The starting design is a 92-residue, three-helix minibinder against a polymerase beta nucleotidyltransferase domain-containing protein from Bacteroidota. Its third helix lies across the target, and the other two add contacts on either side.

Target sequence: MIHRSLQKYLPQMISLFKKHKVKNAYVFGSAVTGNFNEKSDVDFLVNLNEGLDPVDAGEHLWDLADELEELLNRKIDLLTERSLKNPFFIKELSETKVVIYG

Starting design: SAMERRIYRQLAEARTLLVEHRRAVAEAMRRTTDPELLRRLEEQARLVEEYMRELAEFTAEAAGTDPEDRDFLERLIWFLELVIILAATPTR

Along the binder's third helix, Ile77 and Leu80 rest against target Trp62, while Glu81 hydrogen-bonds to target Thr80 and pairs with target Arg82. From the first helix, binder Arg6 also leans on Trp62 and forms salt bridges with target Asp63 and Asp66. The second helix meets target Phe88.

All structures here are predicted, and every verdict on binding is computed from their interfaces rather than measured. Each mutant is compared with the template, meaning the best design so far, and its swaps carry forward only if it improves on that template.

## E74A

Swapping binder Glu74 for alanine makes predicted affinity much higher. The glutamate, on the third helix, lies against target Pro54, whereas alanine only grazes target Val55. Binder Arg70 gains a salt bridge to target Asp56, binder Ala88 meets target Phe89, and binder Arg40 replaces Glu43 against target Phe88. Removing a negative charge near target Asp53 and Asp56 plausibly eases repulsion. This mutant becomes the template.

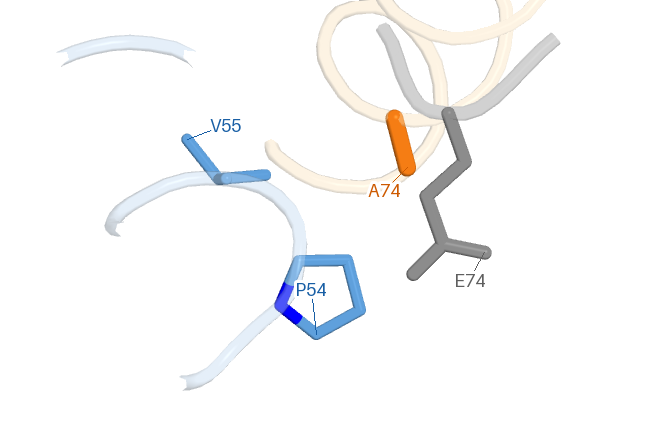
E74A beside target Pro54 and Val55, with the old side chain gray, the new one orange and target residues blue. Here and below, any dashes link polar atoms that lie close in one sampled model; only those that persist from model to model count as bonds in the text.

## L17K

With L17K in the first helix, predicted affinity stays about the same. Leucine has no consistent partner, while lysine forms a salt bridge with target Asp77. Binder Ile84 also reaches that aspartate, but contacts with target Phe89 and Asn86 drop away, perhaps cancelling any benefit.

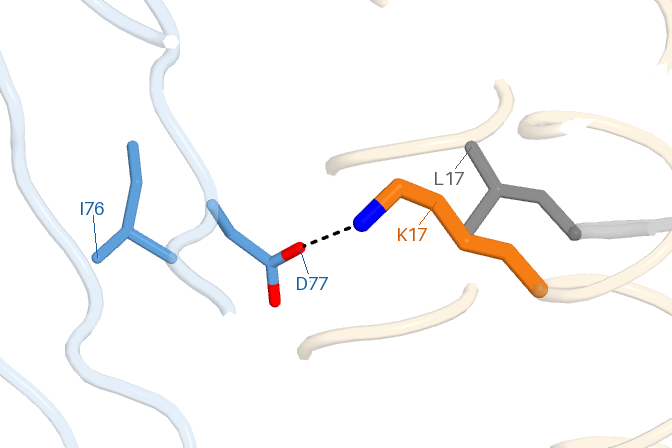
L17K with target Ile76 and Asp77.

## E81D

Shortening binder Glu81 to aspartate leaves predicted affinity essentially unchanged. The shorter acid gives up packing against target Thr80 and a hydrogen bond to its backbone. It keeps another hydrogen bond to Thr80 and the salt bridge to target Arg82, which may be the more useful interactions.

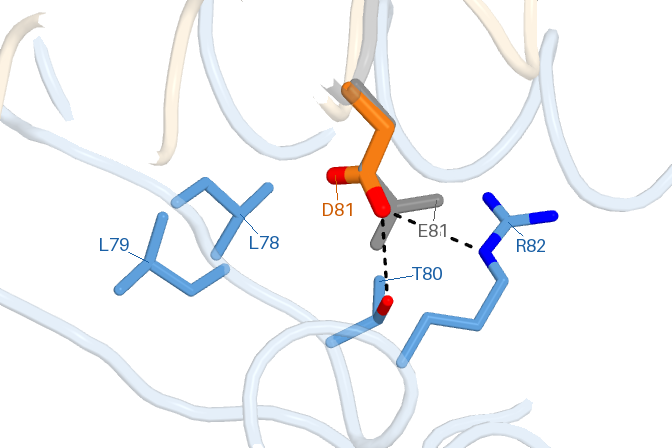
E81D among target Leu78, Leu79, Thr80 and Arg82.

## E20Q

Predicted affinity hardly moves with E20Q, in the first helix. Glutamine has glutamate's shape without its charge, so the salt bridge to target Lys75 disappears, while binder Ile85 picks up target Leu84. That bridge appears dispensable, as ion pairs exposed to water often are.

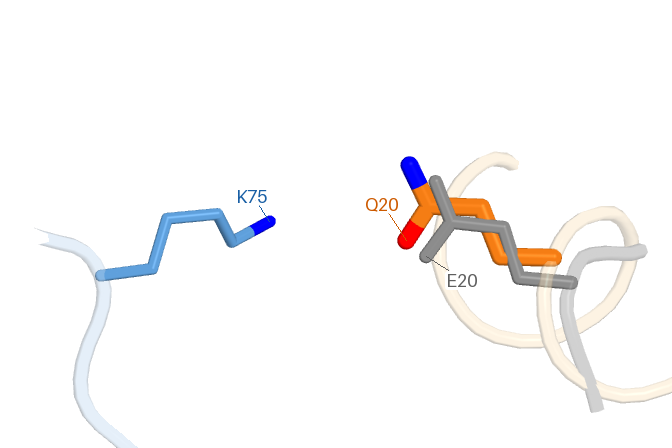
E20Q near target Lys75.

## E43V

The second-helix swap E43V lowers predicted affinity. Neither the template's glutamate nor the valine holds a contact with the target. Elsewhere, the binder loses Glu20's bridge to target Lys75, Arg40's packing against target Phe88 and Thr89's hydrogen bond to target Asn86. Valine is a poor helix former and might shift the binder, but the contacts leave the cause unclear. Glu43 stays.

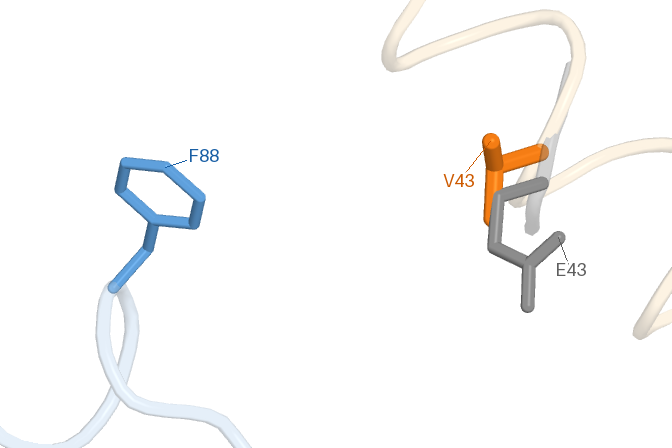
E43V with target Phe88.

## I84K

Predicted affinity is far higher when binder Ile84, on the third helix, becomes lysine. Isoleucine sits against target Leu79, while lysine merely brushes it and target Leu78. Binder Trp78 gains target Ser83, and binder Ile85 gains target Leu79 and Leu84, although links to target Lys75 and Asn86 are lost.

The helix may settle better without the branched side chain, or the positive charge may suit nearby target Asp77, though no salt bridge appears. Lys84 joins Ala74 in the template.

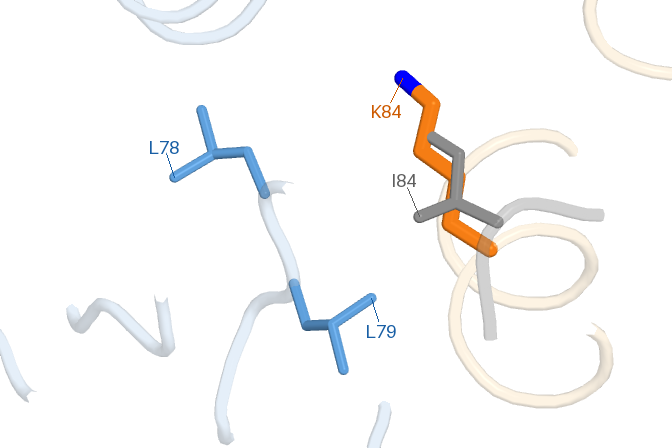
I84K beside target Leu78 and Leu79.

## Q10E

Q10E makes little difference to predicted affinity. Glutamine and glutamate both reach from the binder's first helix to lie against target Trp62, suggesting that this contact does not depend on a neutral tip.

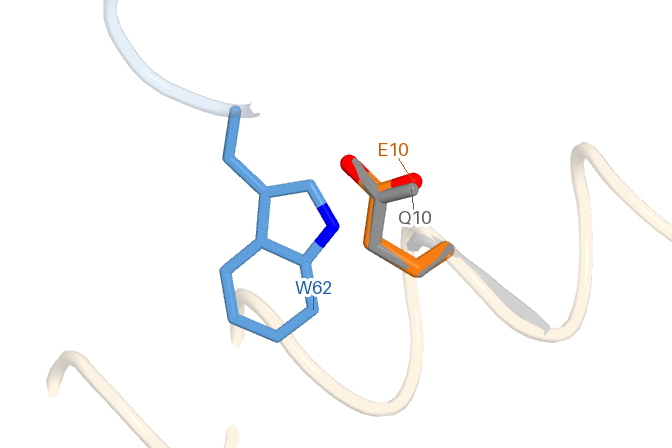
Q10E next to target Trp62.

## I77F and I85A

Together, the third-helix swaps I77F and I85A give higher predicted affinity. Binder Phe77 keeps isoleucine's contacts with target Val55, Gly58 and Trp62 and adds Glu59. Binder Ala85 retains target Ser83 but lets go of target Leu79 and Leu84. Between them, binder Trp78 reaches target Lys85, and binder Glu81 gains packing with target Leu61 and a backbone hydrogen bond to target Ser83.

A broad ring may fill the space over the target's glycine, while alanine may let the helix sit closer. Neither swap is tested alone, so the credit belongs to the pair, and both enter the template.

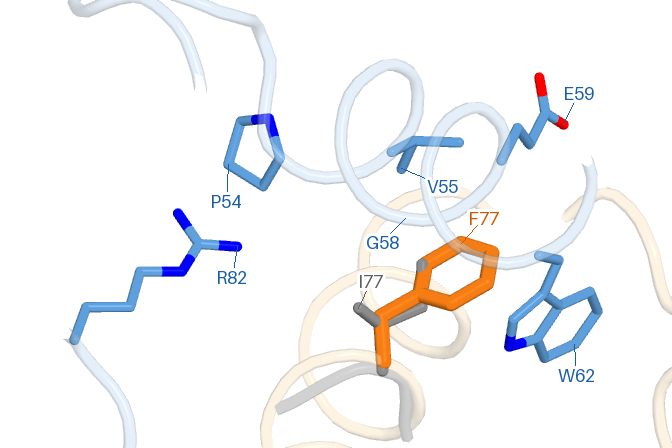
I77F among target Pro54, Val55, Gly58, Glu59, Trp62 and Arg82.

## L80V and E81I

The mutant carrying L80V and E81I has much lower predicted affinity. In the middle of the third helix, valine scarcely reaches target Trp62, which leucine rests against. Isoleucine touches target Ser83 but loses glutamate's hydrogen bonds, its packing with target Leu61 and Thr80, and its salt bridge to target Arg82.

Leaving those polar groups without a partner is a likely cost, though its share cannot be separated from the thinner packing at Trp62. The template keeps Leu80 and Glu81.

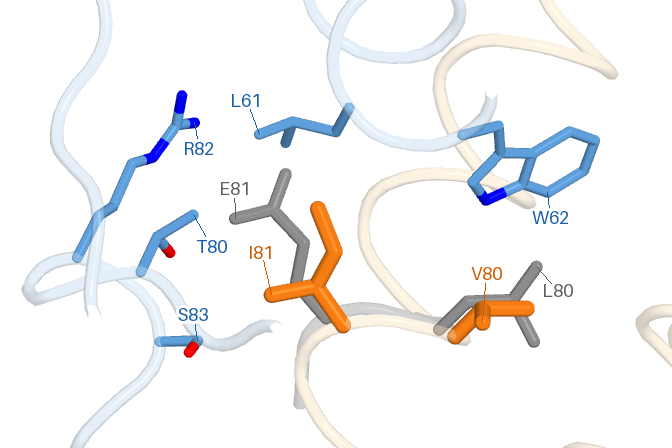
L80V and E81I with target Leu61, Trp62, Thr80, Arg82 and Ser83.

## E13Q

Neutralizing binder Glu13 with E13Q keeps predicted affinity about level. Neither side chain at this first-helix position engages the target consistently, so the charge seems to matter little.

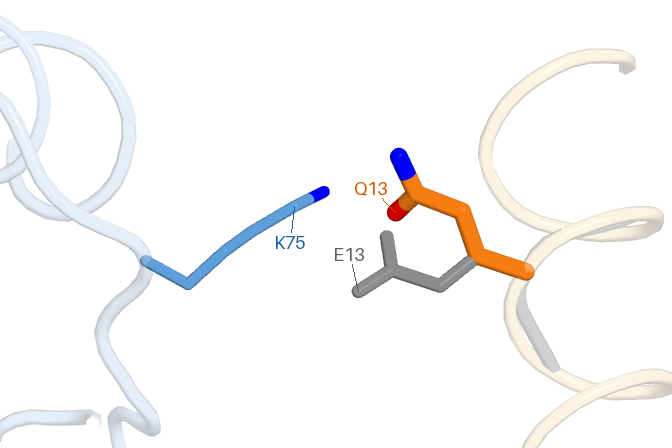
E13Q with target Lys75.

## Q10N and A88L

Pairing Q10N with A88L brings no appreciable change in predicted affinity. Binder Asn10 still lies against target Trp62 and adds a hydrogen bond to it. At the end of the third helix, Leu88 keeps alanine's contacts with target Leu79 and Phe89 and adds target Asp77. Binder Glu81 loses its backbone hydrogen bond to target Ser83, and the added contacts yield no net gain.

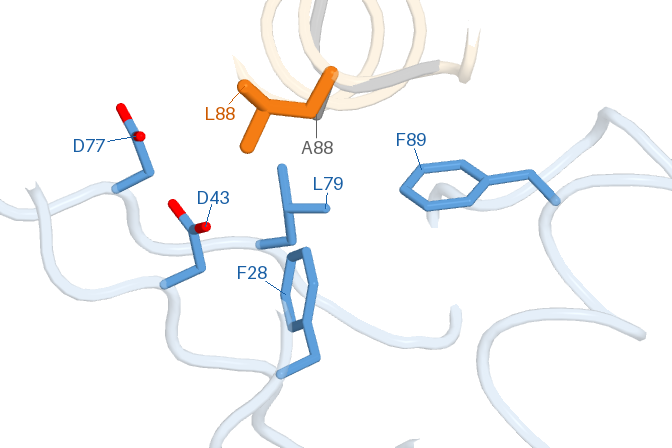
A88L among target Phe28, Asp43, Asp77, Leu79 and Phe89.

## R92Y

Predicted affinity holds steady with R92Y, at the binder's C-terminus. Arginine only skims target Phe88, and tyrosine skims both it and target Glu92. A ring on this presumably mobile tail seems to find no firm seat.

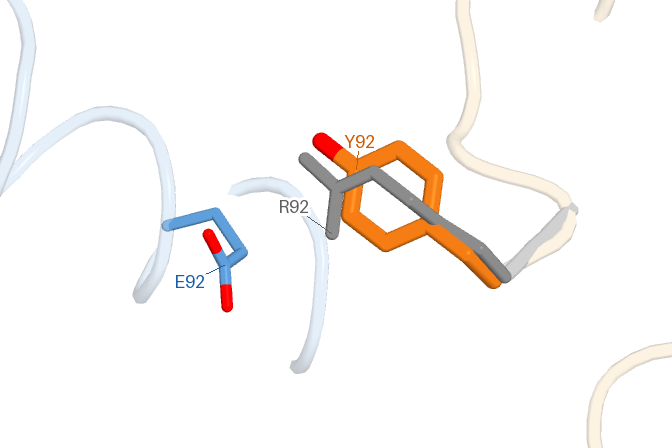
R92Y near target Glu92.

## F77Y

Adding a hydroxyl to binder Phe77 through F77Y leaves predicted affinity about where it is. The ring still covers target Val55, Gly58 and Trp62, but both it and binder Met3 lose target Glu59, while binder Ile7 gains Trp62. Either aromatic residue appears to suit this patch.

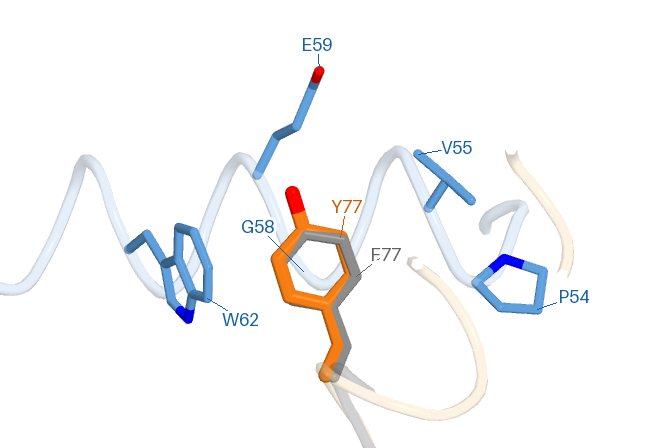
F77Y with target Pro54, Val55, Gly58, Glu59 and Trp62.

## R92H

The R92H mutant roughly matches the template in predicted affinity. Histidine trades arginine's glancing contact with target Phe88 for a hydrogen bond to target Glu92. At a chain end, such a bond may do little more than replace one with water.

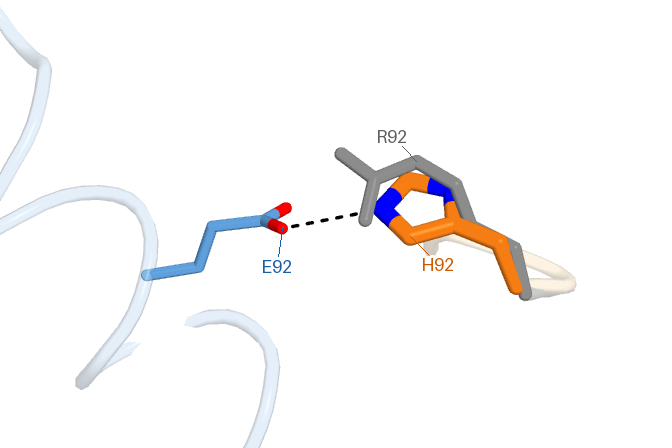
R92H beside target Glu92.

## R40D

Reversing a second-helix charge with R40D has almost no effect on predicted affinity. Arginine's packing against target Phe88 gives way to a hydrogen bond from aspartate to target Asn86, and binder Pro90 also leaves Phe88. This edge of the interface seems to accept either arrangement.

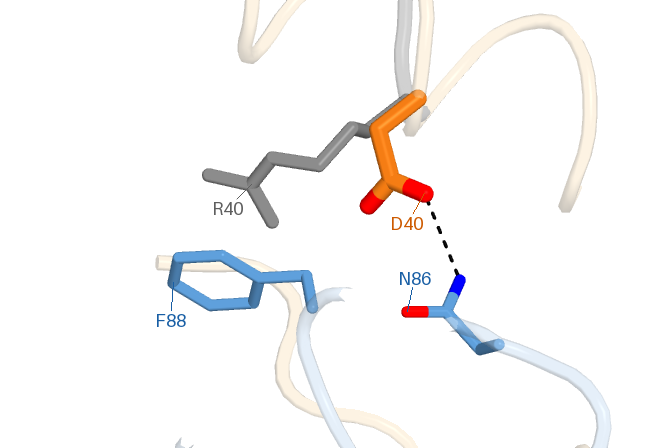
R40D with target Asn86 and Phe88.

## L82T

When binder Leu82 becomes threonine, predicted affinity is much the same. Leucine reaches from the third helix to target Ser83 and Lys85, whereas the smaller threonine only just meets Ser83. Hydrophobic packing against these polar residues probably contributes little.

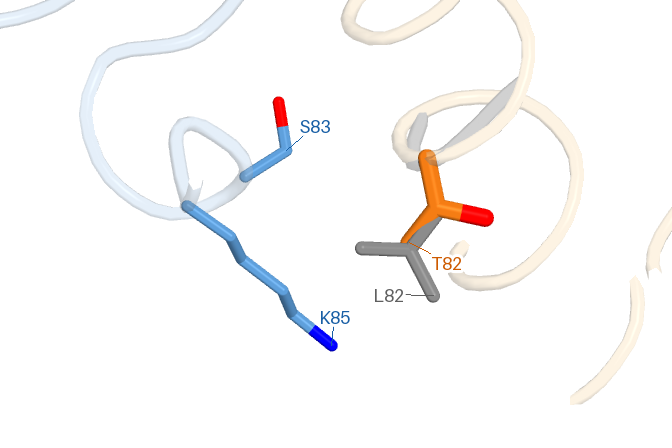
L82T beside target Ser83 and Lys85.

## E81D on the current template

E81D, now alongside Phe77, Lys84 and Ala85 in the binder, again leaves predicted affinity about even. Aspartate loses target Leu61 and Thr80, but keeps the salt bridge to target Arg82 and the backbone hydrogen bond to target Ser83. Both aspartate mutants preserve that bridge, pointing to charge as more important here than length.

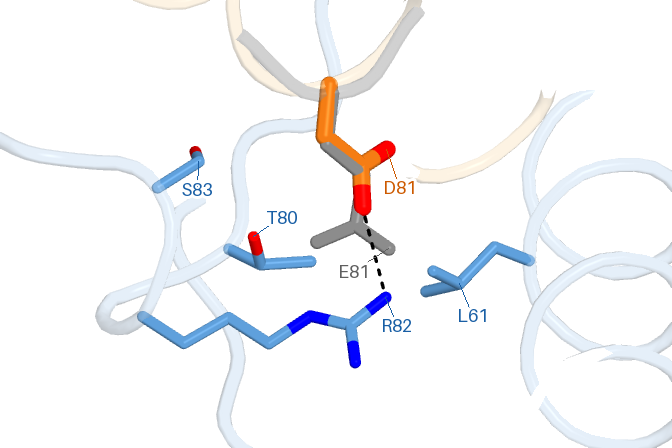
E81D among target Leu61, Thr80, Arg82 and Ser83.

## E13Q and A74M

No clear shift in predicted affinity follows from E13Q with A74M. Binder position 13 remains without a partner. Methionine rests on target Pro54, which alanine only grazes, while binder Arg70 loses its bridge to target Asp56. Since a long neutral residue is tolerated, the original glutamate's drawback is more likely charge than size.

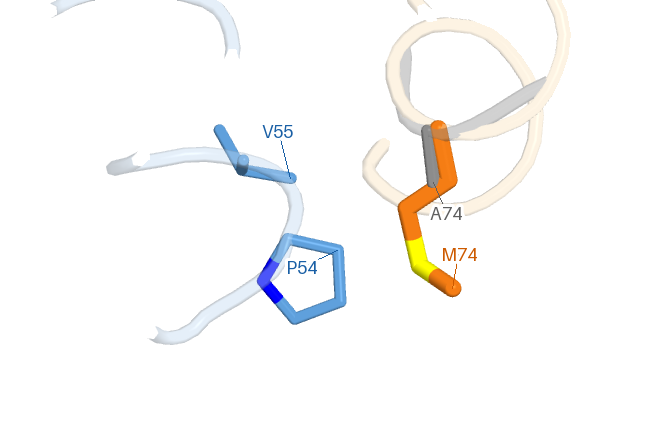
A74M next to target Pro54 and Val55.

## W78Q

Replacing binder Trp78 with glutamine barely alters predicted affinity. Tryptophan spreads from the third helix over target Arg82, Ser83 and Lys85, while glutamine makes no lasting contact. The contacts do not explain why losing so large a side chain costs so little.

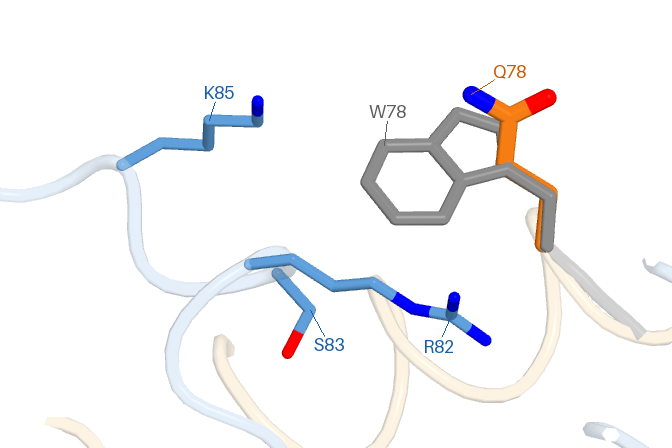
W78Q with target Arg82, Ser83 and Lys85.

## What the predictions favor

The best design carries E74A, I77F, I84K and I85A. Its predicted affinity is far higher than the starting design's, and its interface is modelled with confidence.

Final design: SAMERRIYRQLAEARTLLVEHRRAVAEAMRRTTDPELLRRLEEQARLVEEYMRELAEFTAEAAGTDPEDRDFLARLFWFLELVKALAATPTR

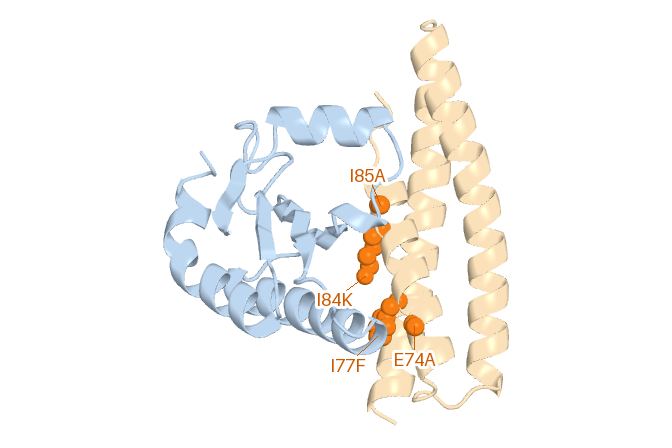
The final complex, with the target pale blue, the binder pale orange and the side chains changed by E74A, I77F, I84K and I85A as orange spheres.

The predictions favor a binder whose third helix covers the target patch around Val55, Gly58 and Trp62. Phenylalanine or tyrosine fits at binder position 77, supported by Leu73 and Leu80. At binder position 81, either glutamate or aspartate supplies a partner for target Arg82. Farther along the binder, lysine is strongly preferred to isoleucine at 84, and alanine at 85 is favored in combination with Phe77.

Near the target's acidic residues, binder position 74 does best uncharged, as alanine or methionine. Binder Arg6 and Arg70 pair with target aspartates in the best design, though no swap tests them. Binder positions 10, 13, 17, 20, 40, 78, 82, 88 and 92 tolerate the swaps tried, and extra contacts there bring no clear predicted benefit.

The binder choices to avoid, according to these predictions, are glutamate at 74, valine at 43, and the combination of a shorter side chain at 80 with a hydrophobic one in place of the acid at 81.